Scientist: The target is BtrW, a bacterial serine/threonine-protein kinase. The site consists mostly of helices, with hydrophobic and charged side chains, next to a glycine-containing loop. The binder is a 76-residue minibinder.

The target sequence is MIMKKMPARVESLHELLTFIRAEAKKRGFSESALNRIELVAEEALVNVFVHGYAKGQGQVEVRCLVADDPSLTIEIHDTGVAFDPLSLADPDVQSDLTKRKIGGMGVFFIRKMTDRVAYRREGNSNILAMTFLNR

The starting binder sequence is RRIELSRETRAELVAIARYQAGRKGKLENFRPQLLETLRAALTPEEIAGLVAKPLSVAEYVAFKRNPEAHQEEILR

The predicted pose of the binder on its target:
Amino acid sequence: MIMKKMPARVESLHELLTFIRAEAKKRGFSESALNRIELVAEEALVNVFVHGYAKGQGQVEVRCLVADDPSLTIEIHDTGVAFDPLSLADPDVQSDLTKRKIGGMGVFFIRKMTDRVAYRREGNSNILAMTFLNR
Amino acid sequence: RRIELSRETRAELVAIARYQAGRKGKLENFRPQLLETLRAALTPEEIAGLVAKPLSVAEYVAFKRNPEAHQEEILR
């Protein structure tokens, strides 16, 4: 497991995305897959910056979980207000954009471009786990 | 066929696309899934216009924090 922790603010975004892209590249993901992973991670991180900390104070930690199978799991950890971003989009209505709640389009794209996505709360931490299969 | 979006959902989709235009520059660099959704909801002329009006990360975050206050500007 490789991790990077930074202030949960927009100035951290570029460095966090560079870290994620570099780790995915080490796993042999194609340029197309790297772009997909970066877009998804960017939206997830922006959600932390927007929702996690009312005054823009706090930390975000990106964890890259390396397994023996051809996959990469990126976990985004924050200790902000409990917030499940997946609650903004109903997977059963992904083809019907007219029913989305405000804020749900980002999550819609996360679900559409991530092979597996799950949210959990552990103690005071929000954890969004995004799994990408390397095919 | 174009799908009809609420004004709020359309603003959200447009904001995402304009933000990615600032990150990726050209439509050819957009993810296929984003392009598919854009083509379902917008005309080719509208999509081309989005690339010409990129959003910074600060503008995108401002929209996400208060969509109602920014949606008219996003849709212009």
């Amino acid at each position: 497991m490789i991790m990077k922790k930074m202030p949960a603010r927009v100035e951290s975004l570029h460095e966090l995305l560079t870290f994620i892209r570099a780790e995915a590249k080490k796993r042999g993901f194609s340029e197309s897959a790297l772009n997909r992973i970066e877009l998804v991670a960017e939206e997830a991180l922006v959600n932390v910056f927007v929702h996690g900390y009312a005054k823009g104070q706090g930390q975000v930690e990106v964890r890259c979980l390396v397994a023996d199978d051809p996959s990469l799991t990126i976990e985004i950890h924050d200790t902000g207000v409990a917030f499940d971003p997946l609650s903004l989009a109903d997977p059963d209505v992904q083809s019907d954009l007219t029913k989305r709640k405000i804020g749900g389009m980002g999550v819609f794209f996360i679900r559409k471009m991530t092979d597996r996505v799950a949210y959990r709360r552990e103690g005071n931490s929000n954890i969004l786990a995004m799994t990408f299969l390397n095919r | 066929r174009r799908i009809e979006l609420s004004r709020e959902t359309r603003a959200e989709l447009v904001a995402i696309a304009r933000y990615q235009a600032g990150r990726k520059g050209k439509l050819e660099n957009f993810r296929p899934q984003l392009l598919e959704t854009l083509r379902a909801a917008l005309t080719p002329e509208e999509i081309a216009g989005l690339v010409a009006k990129p959003l910074s990360v600060a503008e995108y975050v401002a929209f996400k924090r208060n969509p109602e206050a920014h949606q008219e500007e996003i849709l212009r």

How are its mutants judged?

Colleague: Every structure and outcome here is computed, and none is measured. Each mutant is compared with the parent, meaning the best design so far, and only a mutation that improves on it is carried forward.

Scientist: What happens with E to V at position 12, in the binder's first helix?

Colleague: The modelled interface deteriorates. Binder E12 lies against target G103, G104 and M105 and hydrogen bonds to their backbone. Valine's side chain cannot make those bonds and touches target I102 instead. The binder shifts, and its L13 and I16 lose contact with target F109.

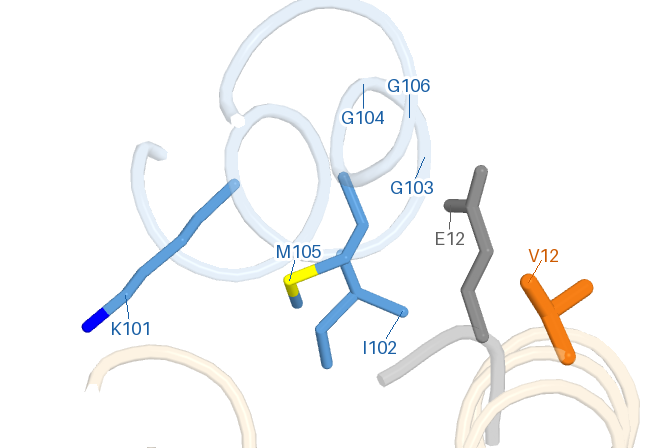
E to V at binder position 12, with the old side chain gray, the new one orange, and target residues K101 to G106 blue. Throughout, dashed lines are the polar contacts of just the one model drawn; the description keeps to bonds found in a majority of the models.

Scientist: And E to Y at position 12?

Colleague: That is predicted to be damaging. Tyrosine rests against target M105, but despite its hydroxyl it makes none of glutamate's backbone hydrogen bonds. Binder L13 also loses target F109. A larger surface seems a poor substitute for those polar contacts.

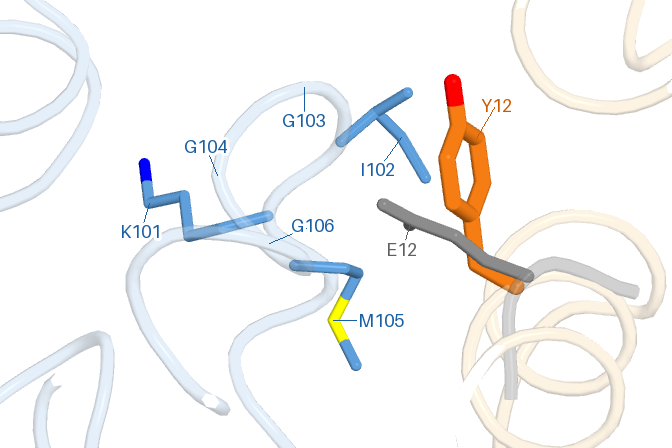
E to Y at binder position 12, beside target residues K101 to G106.

Scientist: What about Y to F at position 60, in the fourth helix?

Colleague: The modelled interface deteriorates. The ring still meets target V46, but removing the hydroxyl removes a hydrogen bond to target E43. That bond probably matters, although binder R31 also loses contacts with target S32 and N35.

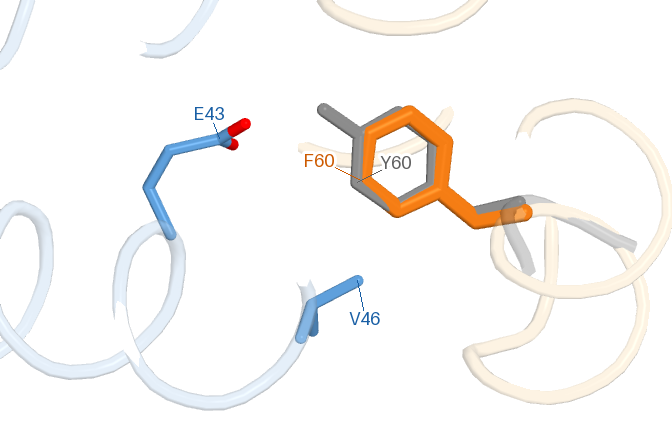
Y to F at binder position 60, with target E43 and V46.

Scientist: How does E to R at position 12 fare?

Colleague: It is predicted to be damaging. Arginine only grazes target I102, the backbone hydrogen bonds disappear, and the binder moves, taking its L13 and I16 off target F109. Glutamate can accept hydrogen bonds from backbone NH groups, whereas arginine's side chain is a donor, which may explain the mismatch.

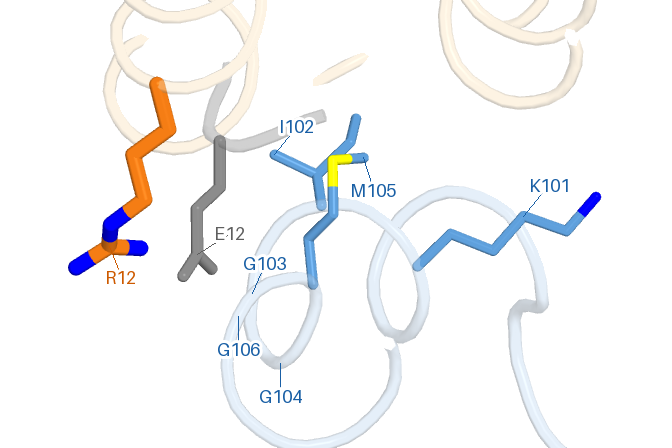
E to R at binder position 12, near target residues K101 to G106.

Scientist: What does L to R at position 13, in the first helix, do?

Colleague: It makes the modelled interface deteriorate. Binder L13 sits against target M105 and F109, and arginine keeps only M105. Binder T9 also loses target M105, and binder T37 loses target F109. This hydrophobic patch likely offers little compensation for taking a charged group out of water.

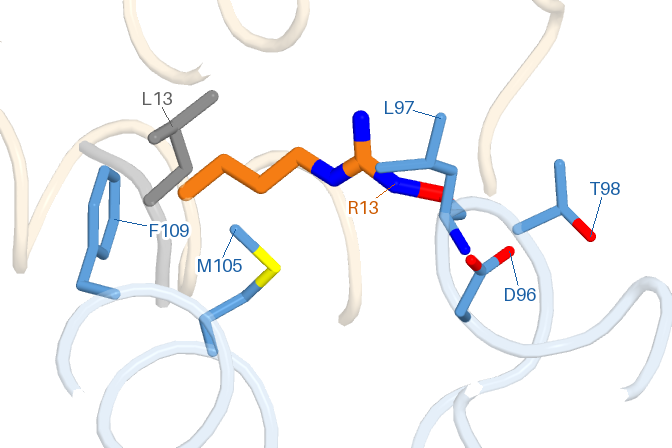
L to R at binder position 13, with target residues including L97, M105 and F109.

Scientist: And V to E at position 61, in the fourth helix?

Colleague: The modelled interface deteriorates sharply. Binder V61 makes a nonpolar contact with target V10, while the mutant cannot be placed reliably on the target. A carboxylate is plausibly unwelcome beside that hydrophobic surface, but there are no dependable new contacts to confirm it.

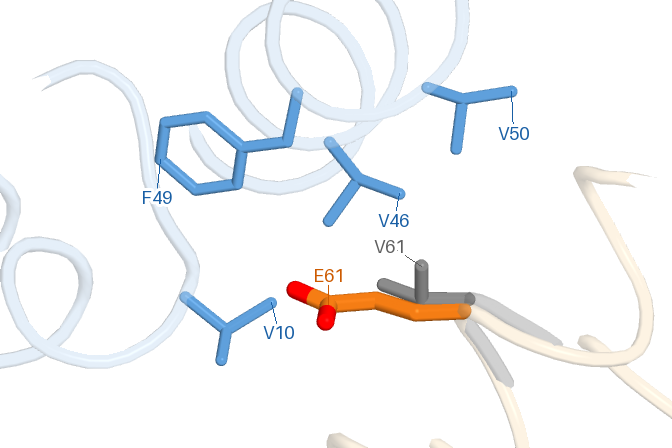
V to E at binder position 61, with the mutant overlaid on the parent's pose near target V10, V46, F49 and V50.

Scientist: What is the result of E to K at position 12?

Colleague: The charge reversal is predicted to be damaging. This mutant's placement is uncertain too. By inference, lysine shares arginine's problem, since it cannot accept hydrogen bonds from the target backbone around G103 to M105.

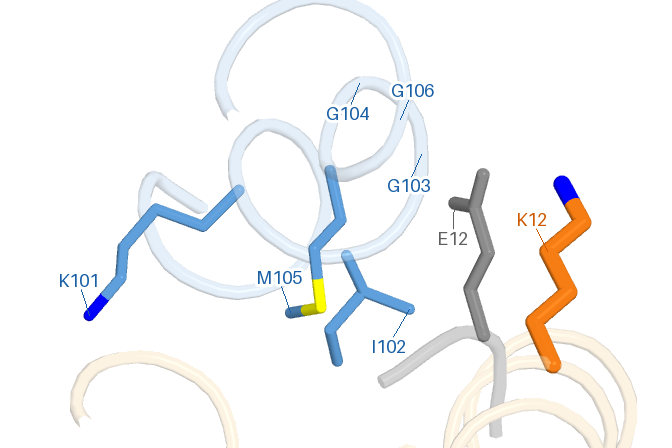
E to K at binder position 12, alongside target residues K101 to G106.

Scientist: How about V to K at position 61?

Colleague: The modelled interface deteriorates, though less than with glutamate. Lysine keeps the contact with target V10 and reaches target V50, while binder R31 loses target S32 and N35. Its long hydrocarbon stem may partly stand in for valine, but neither charged replacement seems to suit this position.

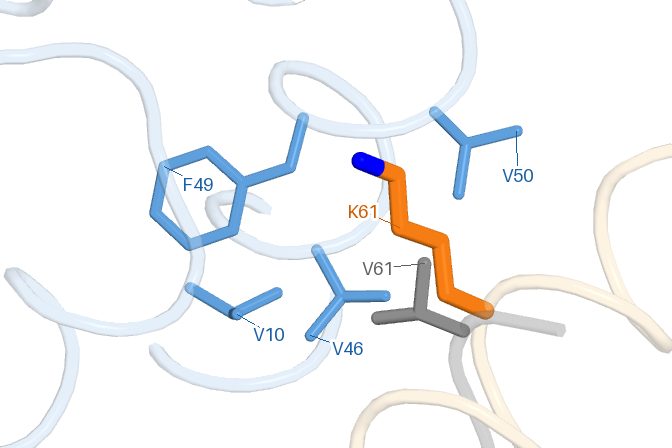
V to K at binder position 61, with target V10, V46, F49 and V50.

Scientist: What comes of Y to M at position 19, in the first helix?

Colleague: It is predicted to be tolerated, with essentially no change, so the parent keeps tyrosine. Binder Y19 both touches target E42 and hydrogen bonds to it. Methionine preserves only the packing, which suggests that this particular hydrogen bond adds little.

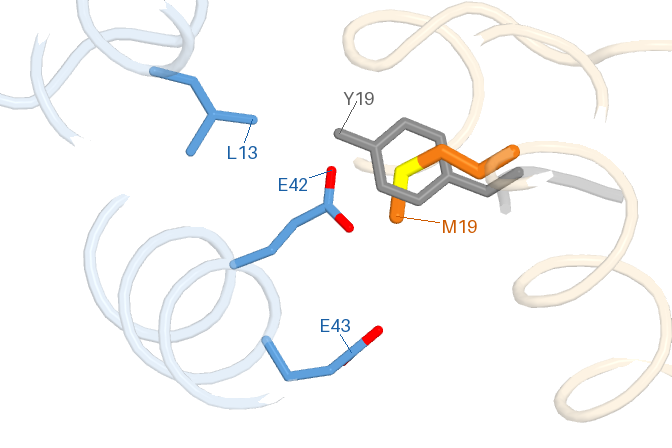
Y to M at binder position 19, with target L13, E42 and E43.

Scientist: And E to F at position 12?

Colleague: Here the modelled interface deteriorates. Phenylalanine lies against target I102 and M105 but cannot replace the backbone hydrogen bonds. Elsewhere, binder R31 trades target S32 and N35 for a hydrogen bond to target K112's backbone and a salt bridge with target D115. Those gains apparently do not cover the losses.

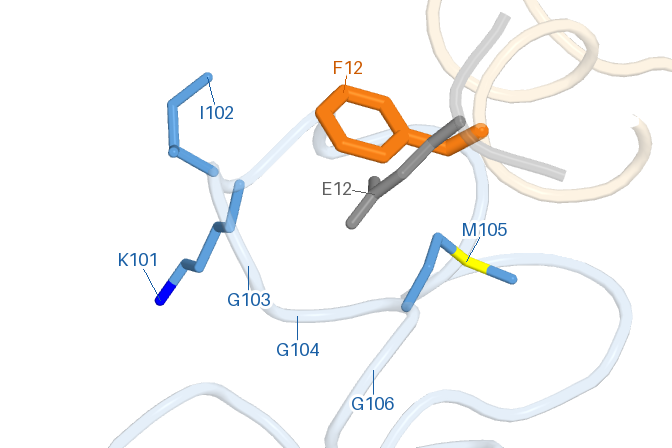
E to F at binder position 12, next to target residues K101 to G106.

Scientist: What about P to L at position 67, in the fifth helix?

Colleague: The mutation is predicted to be damaging. Both residues touch target I102, so the local contacts don't explain it, though the binder's R31 loses its hydrogen bond to target S32's backbone. Proline restricts backbone motion and might help hold this part of the binder in shape.

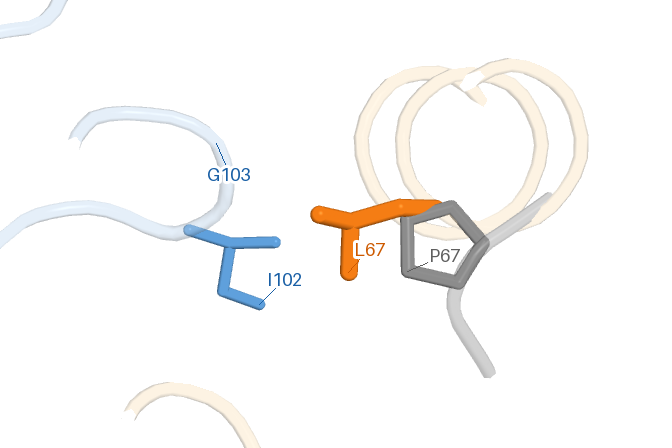
P to L at binder position 67, with target I102 and G103.

Scientist: How does T to F at position 37, in the second helix, fare?

Colleague: The modelled interface improves, and this mutant becomes the parent. Threonine touches target F109, whereas phenylalanine spans target L97, M105 and F108. A large nonpolar ring probably fills this hydrophobic patch better than a small polar side chain. Among other changes, binder F30 gains target F109 and binder I3 gains target Q94, while binder V61 loses target V10.

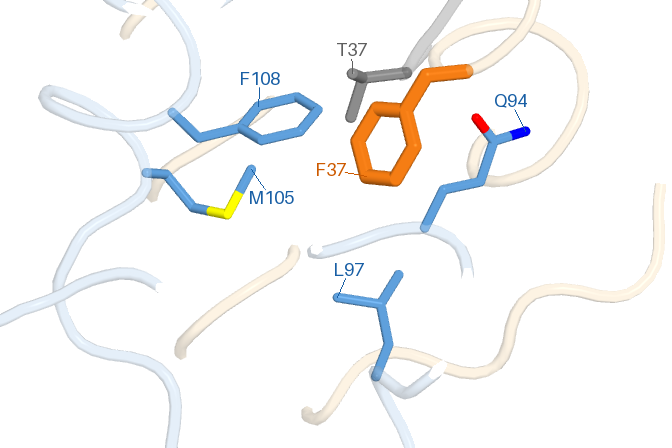
T to F at binder position 37, with the old binder overlaid on the new pose near target Q94, L97, M105 and F108.

Scientist: From that parent, what does F to Y at position 37 do?

Colleague: It is predicted to be severely damaging, so F37 stays. Tyrosine keeps target L97 and F108 but exchanges M105 for F109, and binder T9 and L13 lose target M105 as well. The only addition is a hydroxyl, which may be hard to accommodate among these hydrophobic side chains.

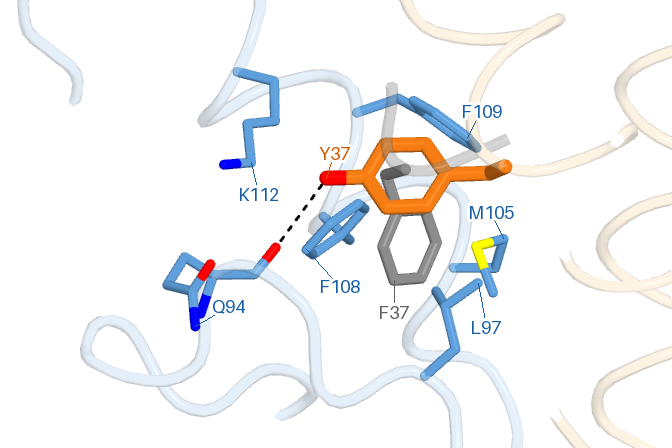
F to Y at binder position 37, with target residues including L97, M105, F108 and F109.

Scientist: And I to E at position 3, in the binder's opening loop?

Colleague: The modelled interface deteriorates greatly. Binder I3 touches target Q94, while glutamate finds no lasting partner. Binder L13 also loses target M105, and binder F30 loses target F109. The spread of these losses suggests that isoleucine helps position other parts of the binder.

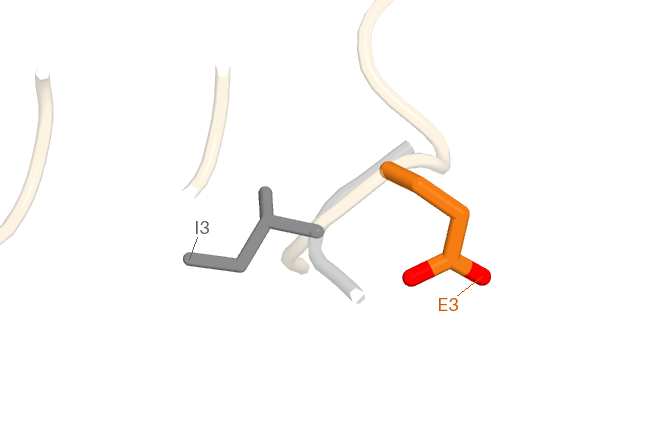
I to E at binder position 3, with the old binder overlaid on the new pose and no target residue near enough to draw.

Scientist: What happens with Y to R at position 19?

Colleague: It is predicted to be advantageous, and R19 joins F37 in the parent. The hydrogen bond to target E42 becomes a salt bridge. Since neutral tyrosine and methionine perform alike, the complementary charge is the likely benefit. Binder V61 also gains target V10 and V46, while binder I16 exchanges target M105 for E43, and binder I3 leaves target Q94.

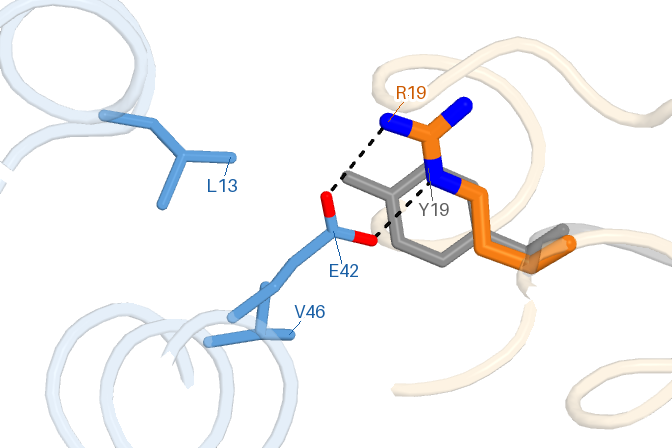
Y to R at binder position 19, with target L13, E42 and V46.

Scientist: How about E to S at position 12?

Colleague: The modelled interface deteriorates. In this parent, binder E12 touches target G103 and M105 and hydrogen bonds to the G103 backbone. Serine retains only the M105 contact. It can form hydrogen bonds, but is probably too short to reach that backbone.

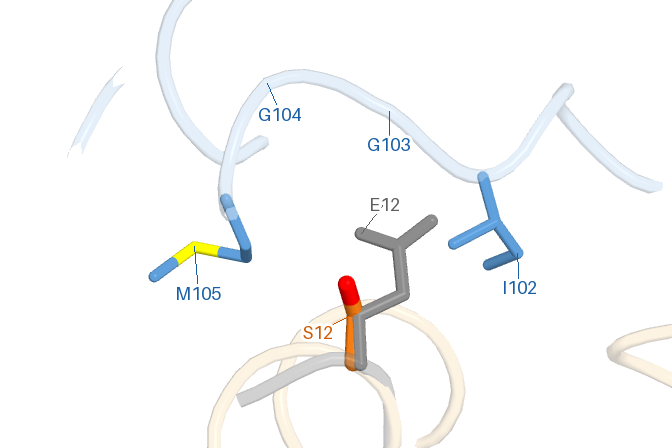
E to S at binder position 12, beside target residues I102 to M105.

Scientist: What does E to Y at position 4, in the opening loop, do?

Colleague: That mutation is predicted to be highly damaging. Neither residue has a persistent target contact, so direct interactions don't account for it. The binder does shift, with its E12 losing the hydrogen bond to target G103 and its L34 losing target F108, but the cause is unclear.

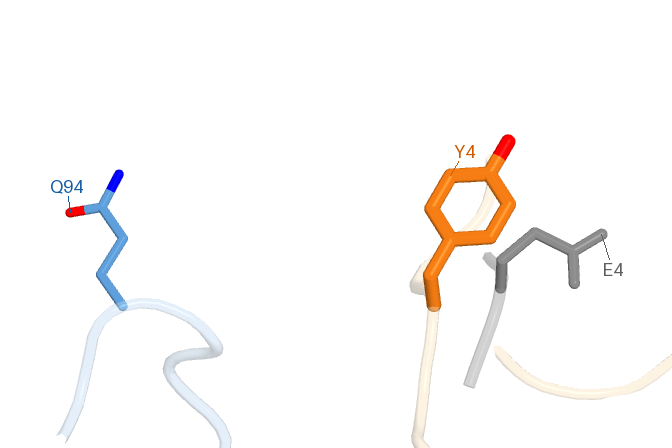
E to Y at binder position 4, with target Q94.

Scientist: And S to W at position 6, in the same loop?

Colleague: The modelled interface deteriorates. Serine has no consistent target partner, while tryptophan touches target T98 and K99 and hydrogen bonds to the T98 backbone. Binder E12 gains backbone bonds too. However, binder I16, Q20 and N29 lose interactions with target E43, L39 and N35, respectively. The local gains may come at the expense of the fit elsewhere.

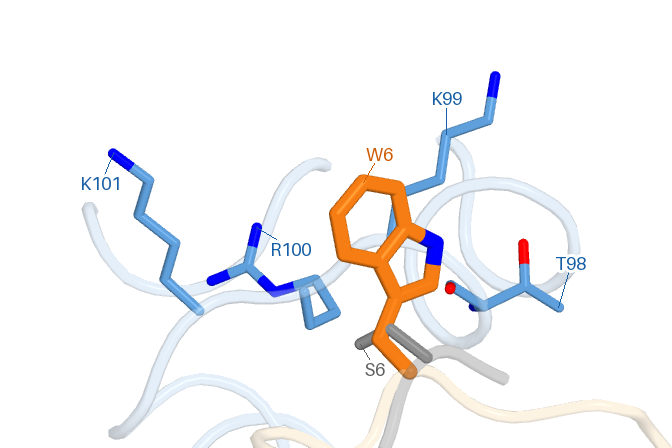
S to W at binder position 6, near target residues T98 to K101.

Scientist: What about R to P at position 31, in the loop before the second helix?

Colleague: The modelled interface improves, and the mutation is kept. Arginine forms a salt bridge with target D115 and a hydrogen bond to target T114's backbone, but sits close to the positive target R36. Proline gives up those bonds, keeps the packing against target R36 and M113, and adds L39 as the binder shifts. Relief of charge repulsion and a stiffer loop could both contribute.

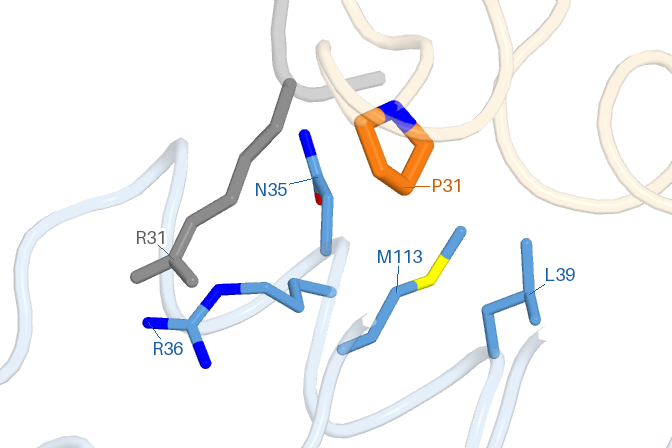
R to P at binder position 31, with the old binder overlaid on the new pose near target N35, R36, L39 and M113.

Scientist: Which design is best overall?

Colleague: The one combining T to F at position 37, Y to R at position 19 and R to P at position 31. Its interface is confidently predicted and ranks far above that of the start.

Its sequence is RRIELSRETRAELVAIARRQAGRKGKLENFPPQLLEFLRAALTPEEIAGLVAKPLSVAEYVAFKRNPEAHQEEILR

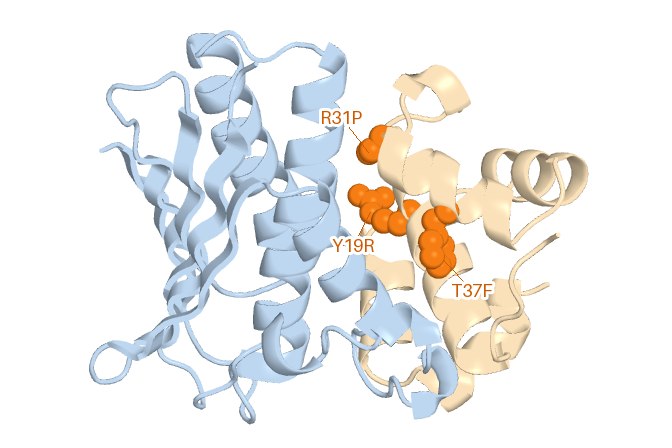
The whole final complex, with the target pale blue, the binder pale orange, and side chains that differ from the start as orange spheres.

Scientist: So what does this target want from a binder?

Colleague: The predictions favor nonpolar side chains over the target's M105, F108 and F109, a patch covered by binder F37 together with L13, I16 and L34. They also favor valine at binder position 61, against target V10 and V46, and proline at binder position 31, beside target R36, L39 and M113.

The target's acidic residues are met by positive charges, with binder R19 and R23 pairing with target E42, binder K24 with target E38, and binder K64 with target E43. Binder Y60 adds a hydrogen bond to that same E43. At binder position 12, glutamate reaches the target backbone around G103 to M105 and is favored over every replacement tried.

The predictions argue against arginine at binder positions 13 and 31, either charge at 61, and tyrosine at 37. They also favor keeping binder I3, E4, S6 and P67 over the replacements tried, so a residue with little direct contact is not necessarily free to change.